# Substitutions in a minibinder against a DUF4760 protein

The target was the DUF4760 domain-containing protein of *Paracoccus gahaiensis*.

Target sequence: MVALLIATVIYRWQKEIDRETALQIEFRRLCAEYIKAAKTAFFEQPFIGEESEVEKAKTFLSISTAEQHSYITRDQLFLIAPDHILELIRAHDNAFRHWKMAFSKEFESASDRRQQVRKFTSDLRNAELSMLEGMRSYQSLGRLSPSFWQRVKNGLYKR

Starting binder: MSKVEKKLEETIENIEFTLETLAYLLKNAFSKENAEAKIKQAIKSIKGIINEYLKVKEEEAKQ

In silico complex, binder last:
Amino acid sequence: MVALLIATVIYRWQKEIDRETALQIEFRRLCAEYIKAAKTAFFEQPFIGEESEVEKAKTFLSISTAEQHSYITRDQLFLIAPDHILELIRAHDNAFRHWKMAFSKEFESASDRRQQVRKFTSDLRNAELSMLEGMRSYQSLGRLSPSFWQRVKNGLYKR
Amino acid sequence: MSKVEKKLEETIENIEFTLETLAYLLKNAFSKENAEAKIKQAIKSIKGIINEYLKVKEEEAKQ
């Protein structure tokens, strides 16, 4: 009787661990796909120069086409990710949108356009780093361990 | 700081940014043709950046 109860409790714990592991694998996969899609779209950027309106439209279409997979992946992440990760994803998506629009906007000079693209690229990189840090932290916290407190301590000391 | 000195600093920053962007894009290039195209685009952009500086320098020299 006691051995059967112990075996039942151990079995339920093992099934919960297996479920958590599957969720972590899916979360990691979706994060990697989102990041890959965003980087693929970033590859489509032009170098700033003299572009016709046709060339600007082609660039915007190329970036938008390359990013299409990220919308699907983002929506799937919204189903399984916690709110603080979703806020980081939204911030990254917003920064990416501003960056993409900089290639279609009118500027007084190529110099002004370069300066704005530099700013938006910096903002996008910062949002990406914040998002990656949050995703990495959440993956580790999902395993519930003393390592949560150890990583908090390590982050404080490495600052 | 003179206009020429200010434009020189801007020019250096723009070239550095262009090269940093190129380096990142080359890490993600999937073919030699793809990488070569990005390099050619970056070179054209850098030439434009330098020509903008030279115009400012020549304008100052006329005064």

None of these binders was made or tested, so every structure and binding effect here is a computed prediction.

## F17Q/E20K/E52L

With F17Q/E20K/E52L, predicted binding deteriorated relative to the starting design, which served as the first reference. In the binder's first helix, F17 had packed against the target's V117, R118 and T121, while E20 had no lasting contact. Binder E52, in the second helix, had formed a salt bridge with target R114.

The candidate could not be placed reliably on the target. Removing a ring and acidic groups near the target's arginines may have hurt, but no single substitution could be blamed.

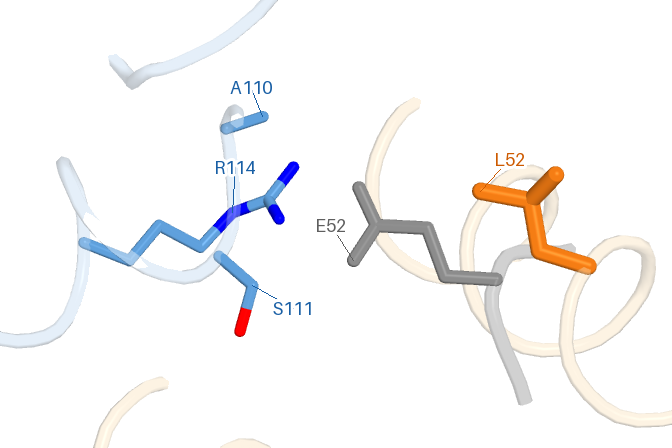
E52L near target A110, S111 and R114, with the candidate laid onto the reference pose; the old side chain is gray, the new one orange and target residues blue. Here and below, any dashes link polar atoms that lie close in one sampled model; the description keeps to bonds found in a majority of the models.

## K38R

As a variant of the reference, K38R was predicted to bind about equally well. The lysine, in the binder's second helix, had packed on target F43 and hydrogen-bonded to the backbone of F43 and Q45. In a shifted pose, arginine kept the Q45 bond and lay against both F43 and F47. Extra packing may have offset the missing hydrogen bond. The lysine stayed.

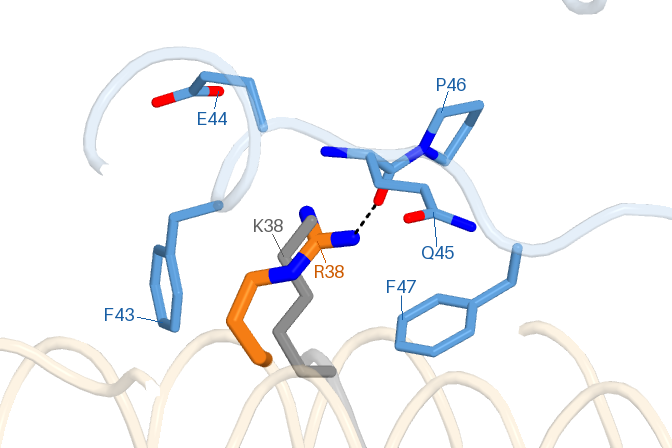
K38R beside target F43, Q45 and F47.

## K7Q

K7Q produced essentially equivalent binding in the model and was not kept. Binder K7, early in the first helix, had only grazed target S111, and glutamine made no consistent contact. Binder E10 picked up a hydrogen bond to target Q115, but position 7 itself seemed too peripheral to matter much.

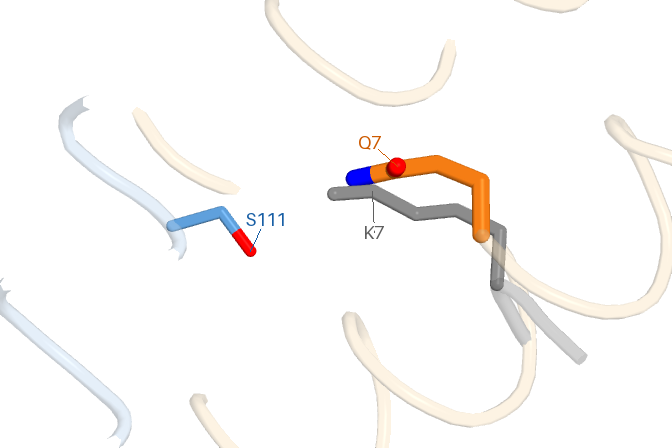
K7Q and target S111.

## N14Q/L25A

Predicted binding held roughly steady with N14Q/L25A. In the binder's first helix, N14 had rested on target R114 and hydrogen-bonded to R118, whereas glutamine only brushed R114. Binder L25 had reached the target's F42, F43 and F47, but the smaller alanine reached only F43.

The pose shifted, and binder E10 and E13 formed salt bridges with target R114, possibly making up for those losses. The reference was unchanged.

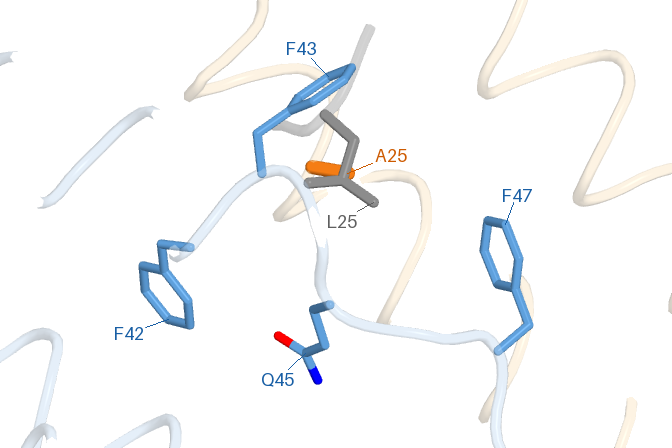
L25A facing target F42, F43, Q45 and F47.

## F17E/N34A

The F17E/N34A candidate was expected to be about as effective as the reference, and was set aside. Glutamate at binder position 17 gave up the ring's packing on target V117 and T121. It still lay against R118, however, and formed a salt bridge with it, while binder E13 lost its own. Charge pairing apparently could stand in for aromatic packing here. In the binder's second helix, A34 packed on target F43 as N34 had.

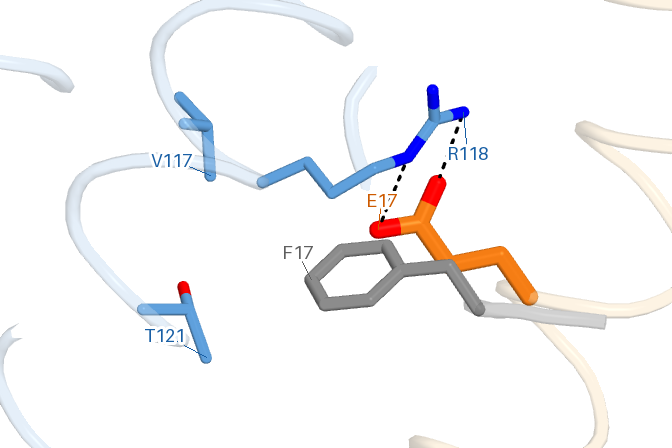
F17E with target V117, R118 and T121.

## E10L/E13H

E10L/E13H gave about the same computed binding as the reference. Binder E10 had hydrogen-bonded to target S111, and binder E13 had paired with target R118. In a shifted pose, the leucine skimmed the target's A110 and R114, and the histidine packed against R114. Binder E20 now supplied a salt bridge to R118, which may explain why losing these acids cost so little. Neither substitution was retained.

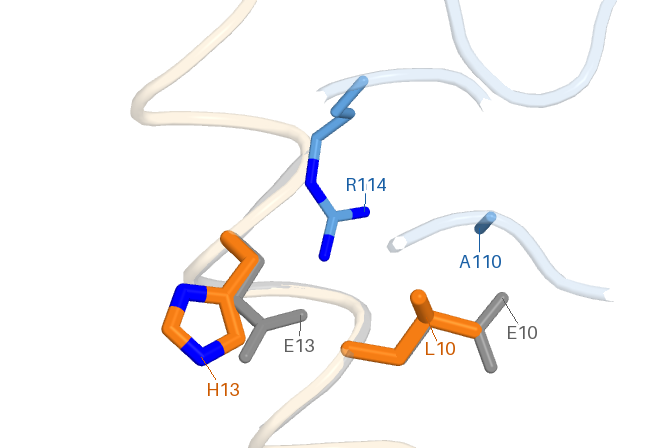
E10L/E13H near target A110 and R114, with the old binder laid onto the new pose.

## K38A/E52D

With K38A/E52D, modelled binding stayed about level. Alanine lost the hydrogen bonds from binder K38 to the target backbone and made only glancing contact with target F47. Aspartate, shorter than binder E52, no longer paired with target R114. The binder shifted so that its E13 and N14 engaged R114 instead. Neither original side chain looked indispensable, though both remained in the reference.

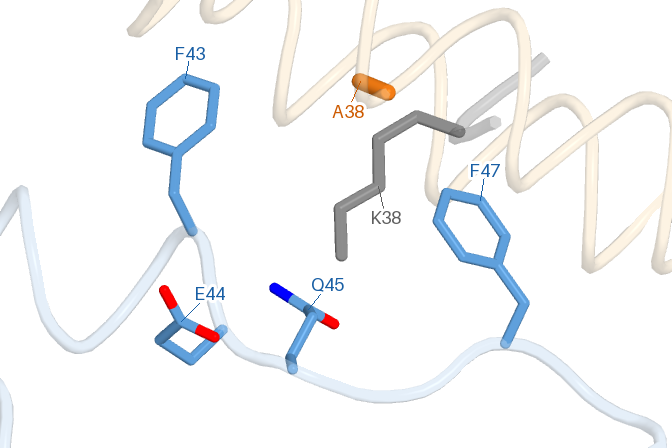
K38A next to target F43, Q45 and F47.

## K38L

K38L was predicted to be a weaker binder than the reference and was dropped. Leucine could not reproduce the lysine's hydrogen bonds to the backbone of target F43 and Q45, and no dependable pose emerged. Yet the alanine candidate had lacked those bonds too, so their loss did not explain the result. A branched side chain may have fitted poorly where a flexible or small one was tolerated.

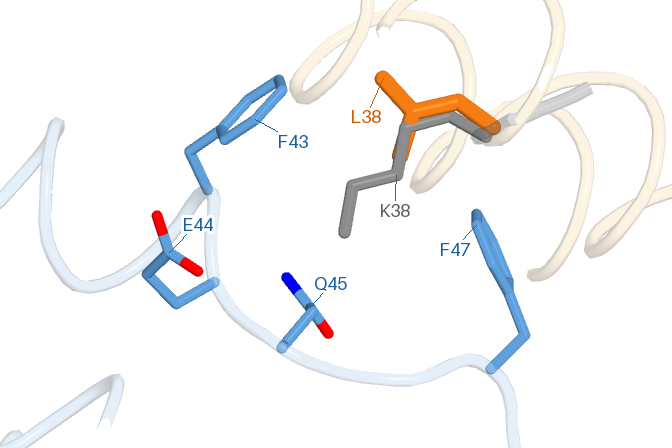
K38L near target F43, Q45 and F47, with the candidate laid onto the reference pose.

## E13F/Q41E

E13F/Q41E produced looser predicted binding and was discarded. Binder E13 had formed a salt bridge with target R118, and binder Q41, in the second helix, had packed on target F47. The candidate's position on the target was uncertain. Histidine had already been tolerated at 13, so the cost may have come from phenylalanine's bulk or from a new charge beside the F47 ring.

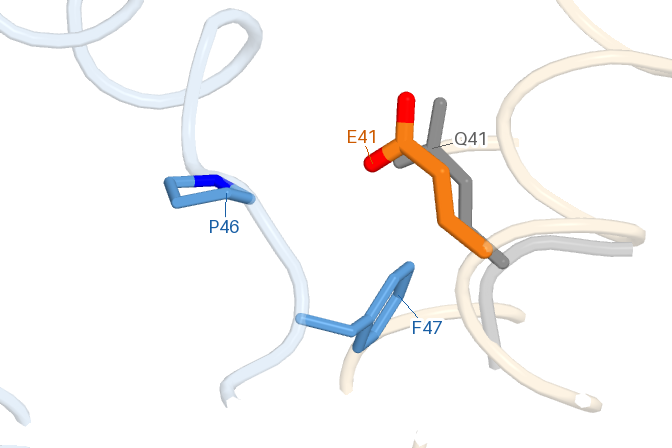
Q41E beside target P46 and F47.

## F30P

With F30P, predicted binding improved greatly over the reference. Binder F30, in the loop between the helices, had made no sustained contact with the target, whereas proline packed on target F43. The pose also shifted: binder E10 traded its hydrogen bond with target S111 for a salt bridge with R114, and binder N14 hydrogen-bonded to R114.

Similar shifts had brought no gain earlier, which pointed to the loop itself. Proline restricts the backbone and may have steadied the turn while presenting a nonpolar ring to F43. This candidate became the reference.

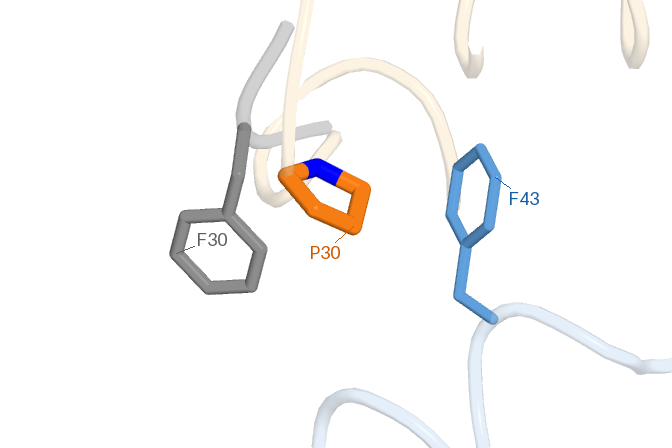
F30P against target F43, with the old binder laid onto the new pose.

## Y24K/N34A

As a variant of the new reference, Y24K/N34A was a stronger binder in the model. Binder Y24, late in the first helix, had packed on target F42 and R125, while lysine only grazed F42 and T121. Alanine at binder position 34 preserved the packing on target F43.

These contacts did not account for the gain. Alanine favors helices more than asparagine and might have stabilized the second helix, but its effect was not isolated. Both substitutions were carried forward.

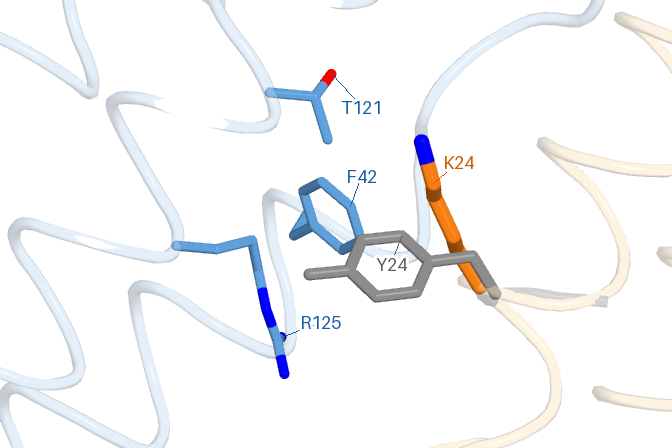
Y24K near target F42, T121 and R125.

## F17N/P30R

F17N/P30R produced far looser predicted binding than the reference. Binder F17 had been lying against the target's I48, R114, V117 and R118, and binder P30 against target F43. With a small amide and a flexible, positive side chain in their places, the model found no trustworthy pose. Either loss could have been responsible, and both were rejected.

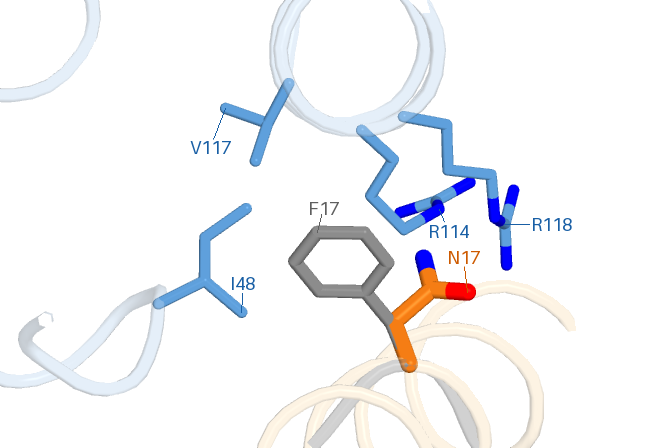
F17N near target I48, R114, V117 and R118, with the candidate laid onto the reference pose.

## N14E/I49V/K57L

Computed binding improved with N14E/I49V/K57L. Binder N14 had hydrogen-bonded to target R114, and glutamate formed salt bridges with both R113 and R114. In the binder's second helix, I49 had only brushed target I48, and valine made no regular contact. Binder position 57 stayed off the interface as either lysine or leucine.

Some packing was lost elsewhere, including that of binder L25 on target F47. The new charge pairing was the likeliest source of the gain, although the substitutions came together. All three entered the reference.

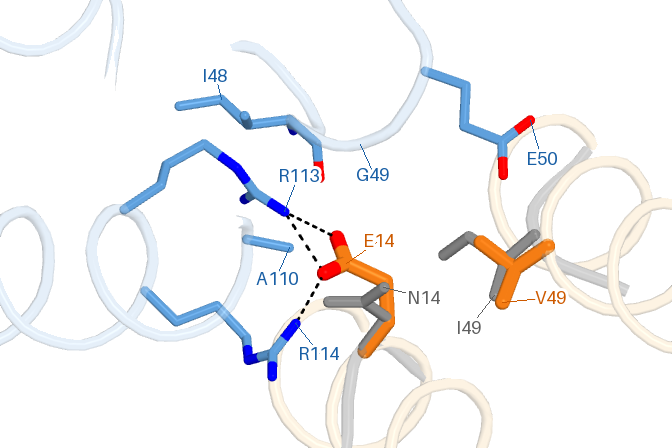
N14E/I49V with target I48, G49, E50, A110, R113 and R114.

## E14N/K24Y/P30R

The E14N/K24Y/P30R candidate was predicted to be a much weaker binder. Asparagine at binder position 14 reduced the salt bridges with target R113 and R114 to a hydrogen bond with R114. The restored binder Y24, like the lysine, made only light contact, here with target R125.

In the binder's loop, arginine gave up proline's packing on target F43. It hydrogen-bonded to target T40 but sat near the positive K36, where repulsion was plausible. The cost could not be divided among the substitutions, and none was kept.

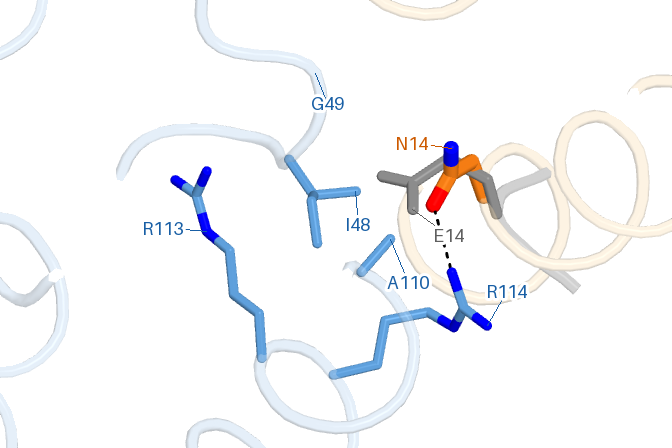
E14N near target I48, A110, R113 and R114.

## E14Q

E14Q produced much looser modelled binding than the reference. Glutamine is nearly the same shape as glutamate but carries no charge, and the salt bridges to target R113 and R114 disappeared. The pose shifted, leaving binder Q14 in faint contact with target Y71 and D75.

This lone substitution suggested that the charge was what mattered. It also fitted the earlier N14Q/L25A result, where exchanging neutral amides had left no charge to lose. E14 stayed.

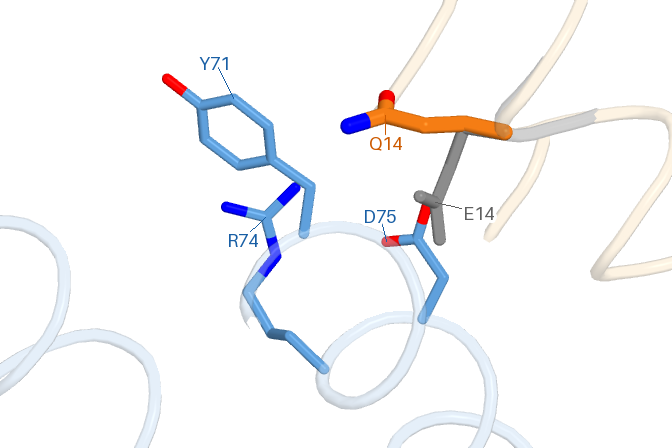
E14Q near target Y71, R74 and D75, with the old binder laid onto the new pose.

## F17N

With F17N alone, predicted binding deteriorated sharply. The binder's phenylalanine had covered target R114, V117 and R118, while asparagine packed only on R118. As the pose moved, binder E10 and E13 lost their salt bridges to target R114, and binder E14 lost its link to R113.

The ring probably helped hold those acids in place, so it was retained. Glutamate had been tolerated here in an earlier background, but it could pair with R118, whereas asparagine offered neither a charge nor a broad surface.

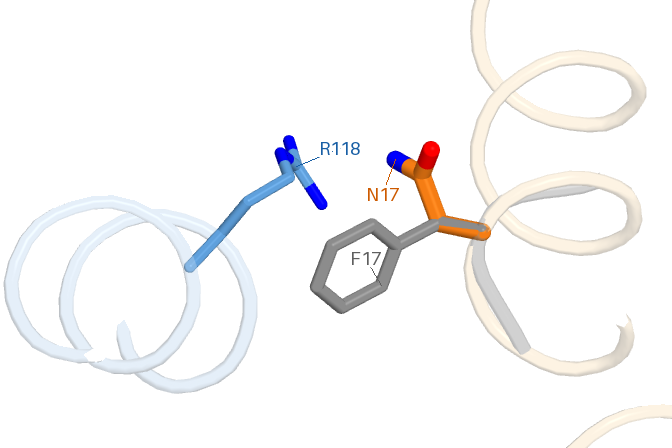
F17N and target R118, with the old binder laid onto the new pose.

## E10Q/G48Y

E10Q/G48Y was expected to bind more weakly than the reference and was not adopted. Binder E10 lost its salt bridge to target R114, which glutamine merely grazed. In the binder's second helix, G48 had only skimmed target E50, whereas tyrosine packed along the loop residues I48, G49 and E50.

That added packing did not yield a net gain. The missing charge may have mattered more than in E10L/E13H, because E10 had not yet been paired with R114 then, though the tyrosine could also have been at fault.

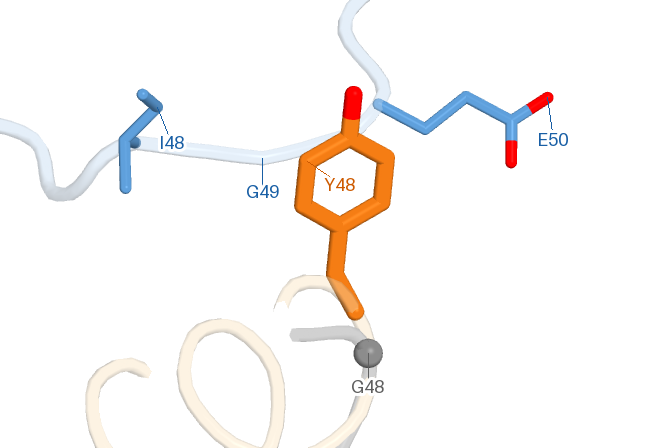
G48Y against target I48, G49 and E50.

## The final design

The best design overall carried N14E/Y24K/F30P/N34A/I49V/K57L. It was predicted to bind far better than the starting binder, with a confidently modelled interface.

Final binder: MSKVEKKLEETIEEIEFTLETLAKLLKNAPSKEAAEAKIKQAIKSIKGVINEYLKVLEEEAKQ

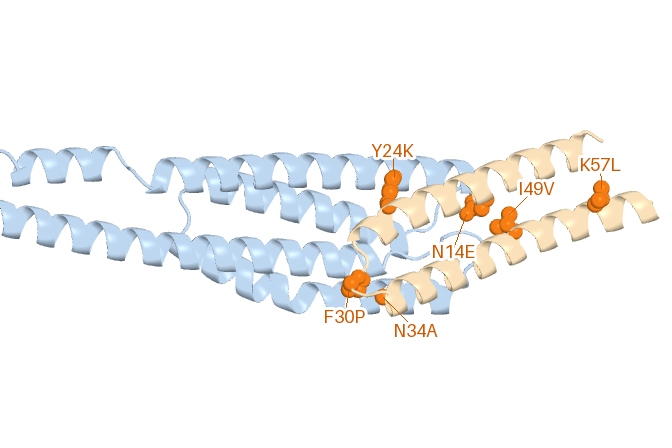
The whole final complex, with the target in pale blue, the binder in pale orange and side chains that differ from the start as orange spheres.

## What this target wants from a binder

The predictions favored acidic side chains facing the target's arginine-rich helix. Glutamate at binder position 14, paired with target R113 and R114, had the clearest support. Binder E10 and E13 also paired with R114, and binder E20 with R118. Beside them, binder position 17 suited a phenylalanine lying across target R114, V117 and R118.

The target's aromatic patch of F42, F43 and F47 favored close, largely nonpolar packing. Binder T18, T21, L22, Q41 and A42 surrounded F47, while binder L25 met F42 and F43. Binder A29, P30 and A34 gathered on F43, and introducing that proline brought the largest predicted gain. Binder position 38 suited lysine or arginine, which could pack on the rings and hydrogen-bond to the target backbone.

In the binder, the predictions argued against a neutral amide in place of E14, asparagine at 17 and leucine at 38. Arginine at 30 also looked unfavorable, though it appeared only in combinations. Like charges remained close between binder K27 and target R125, and between binder E52 and target E50, and whether relieving them would help was left open.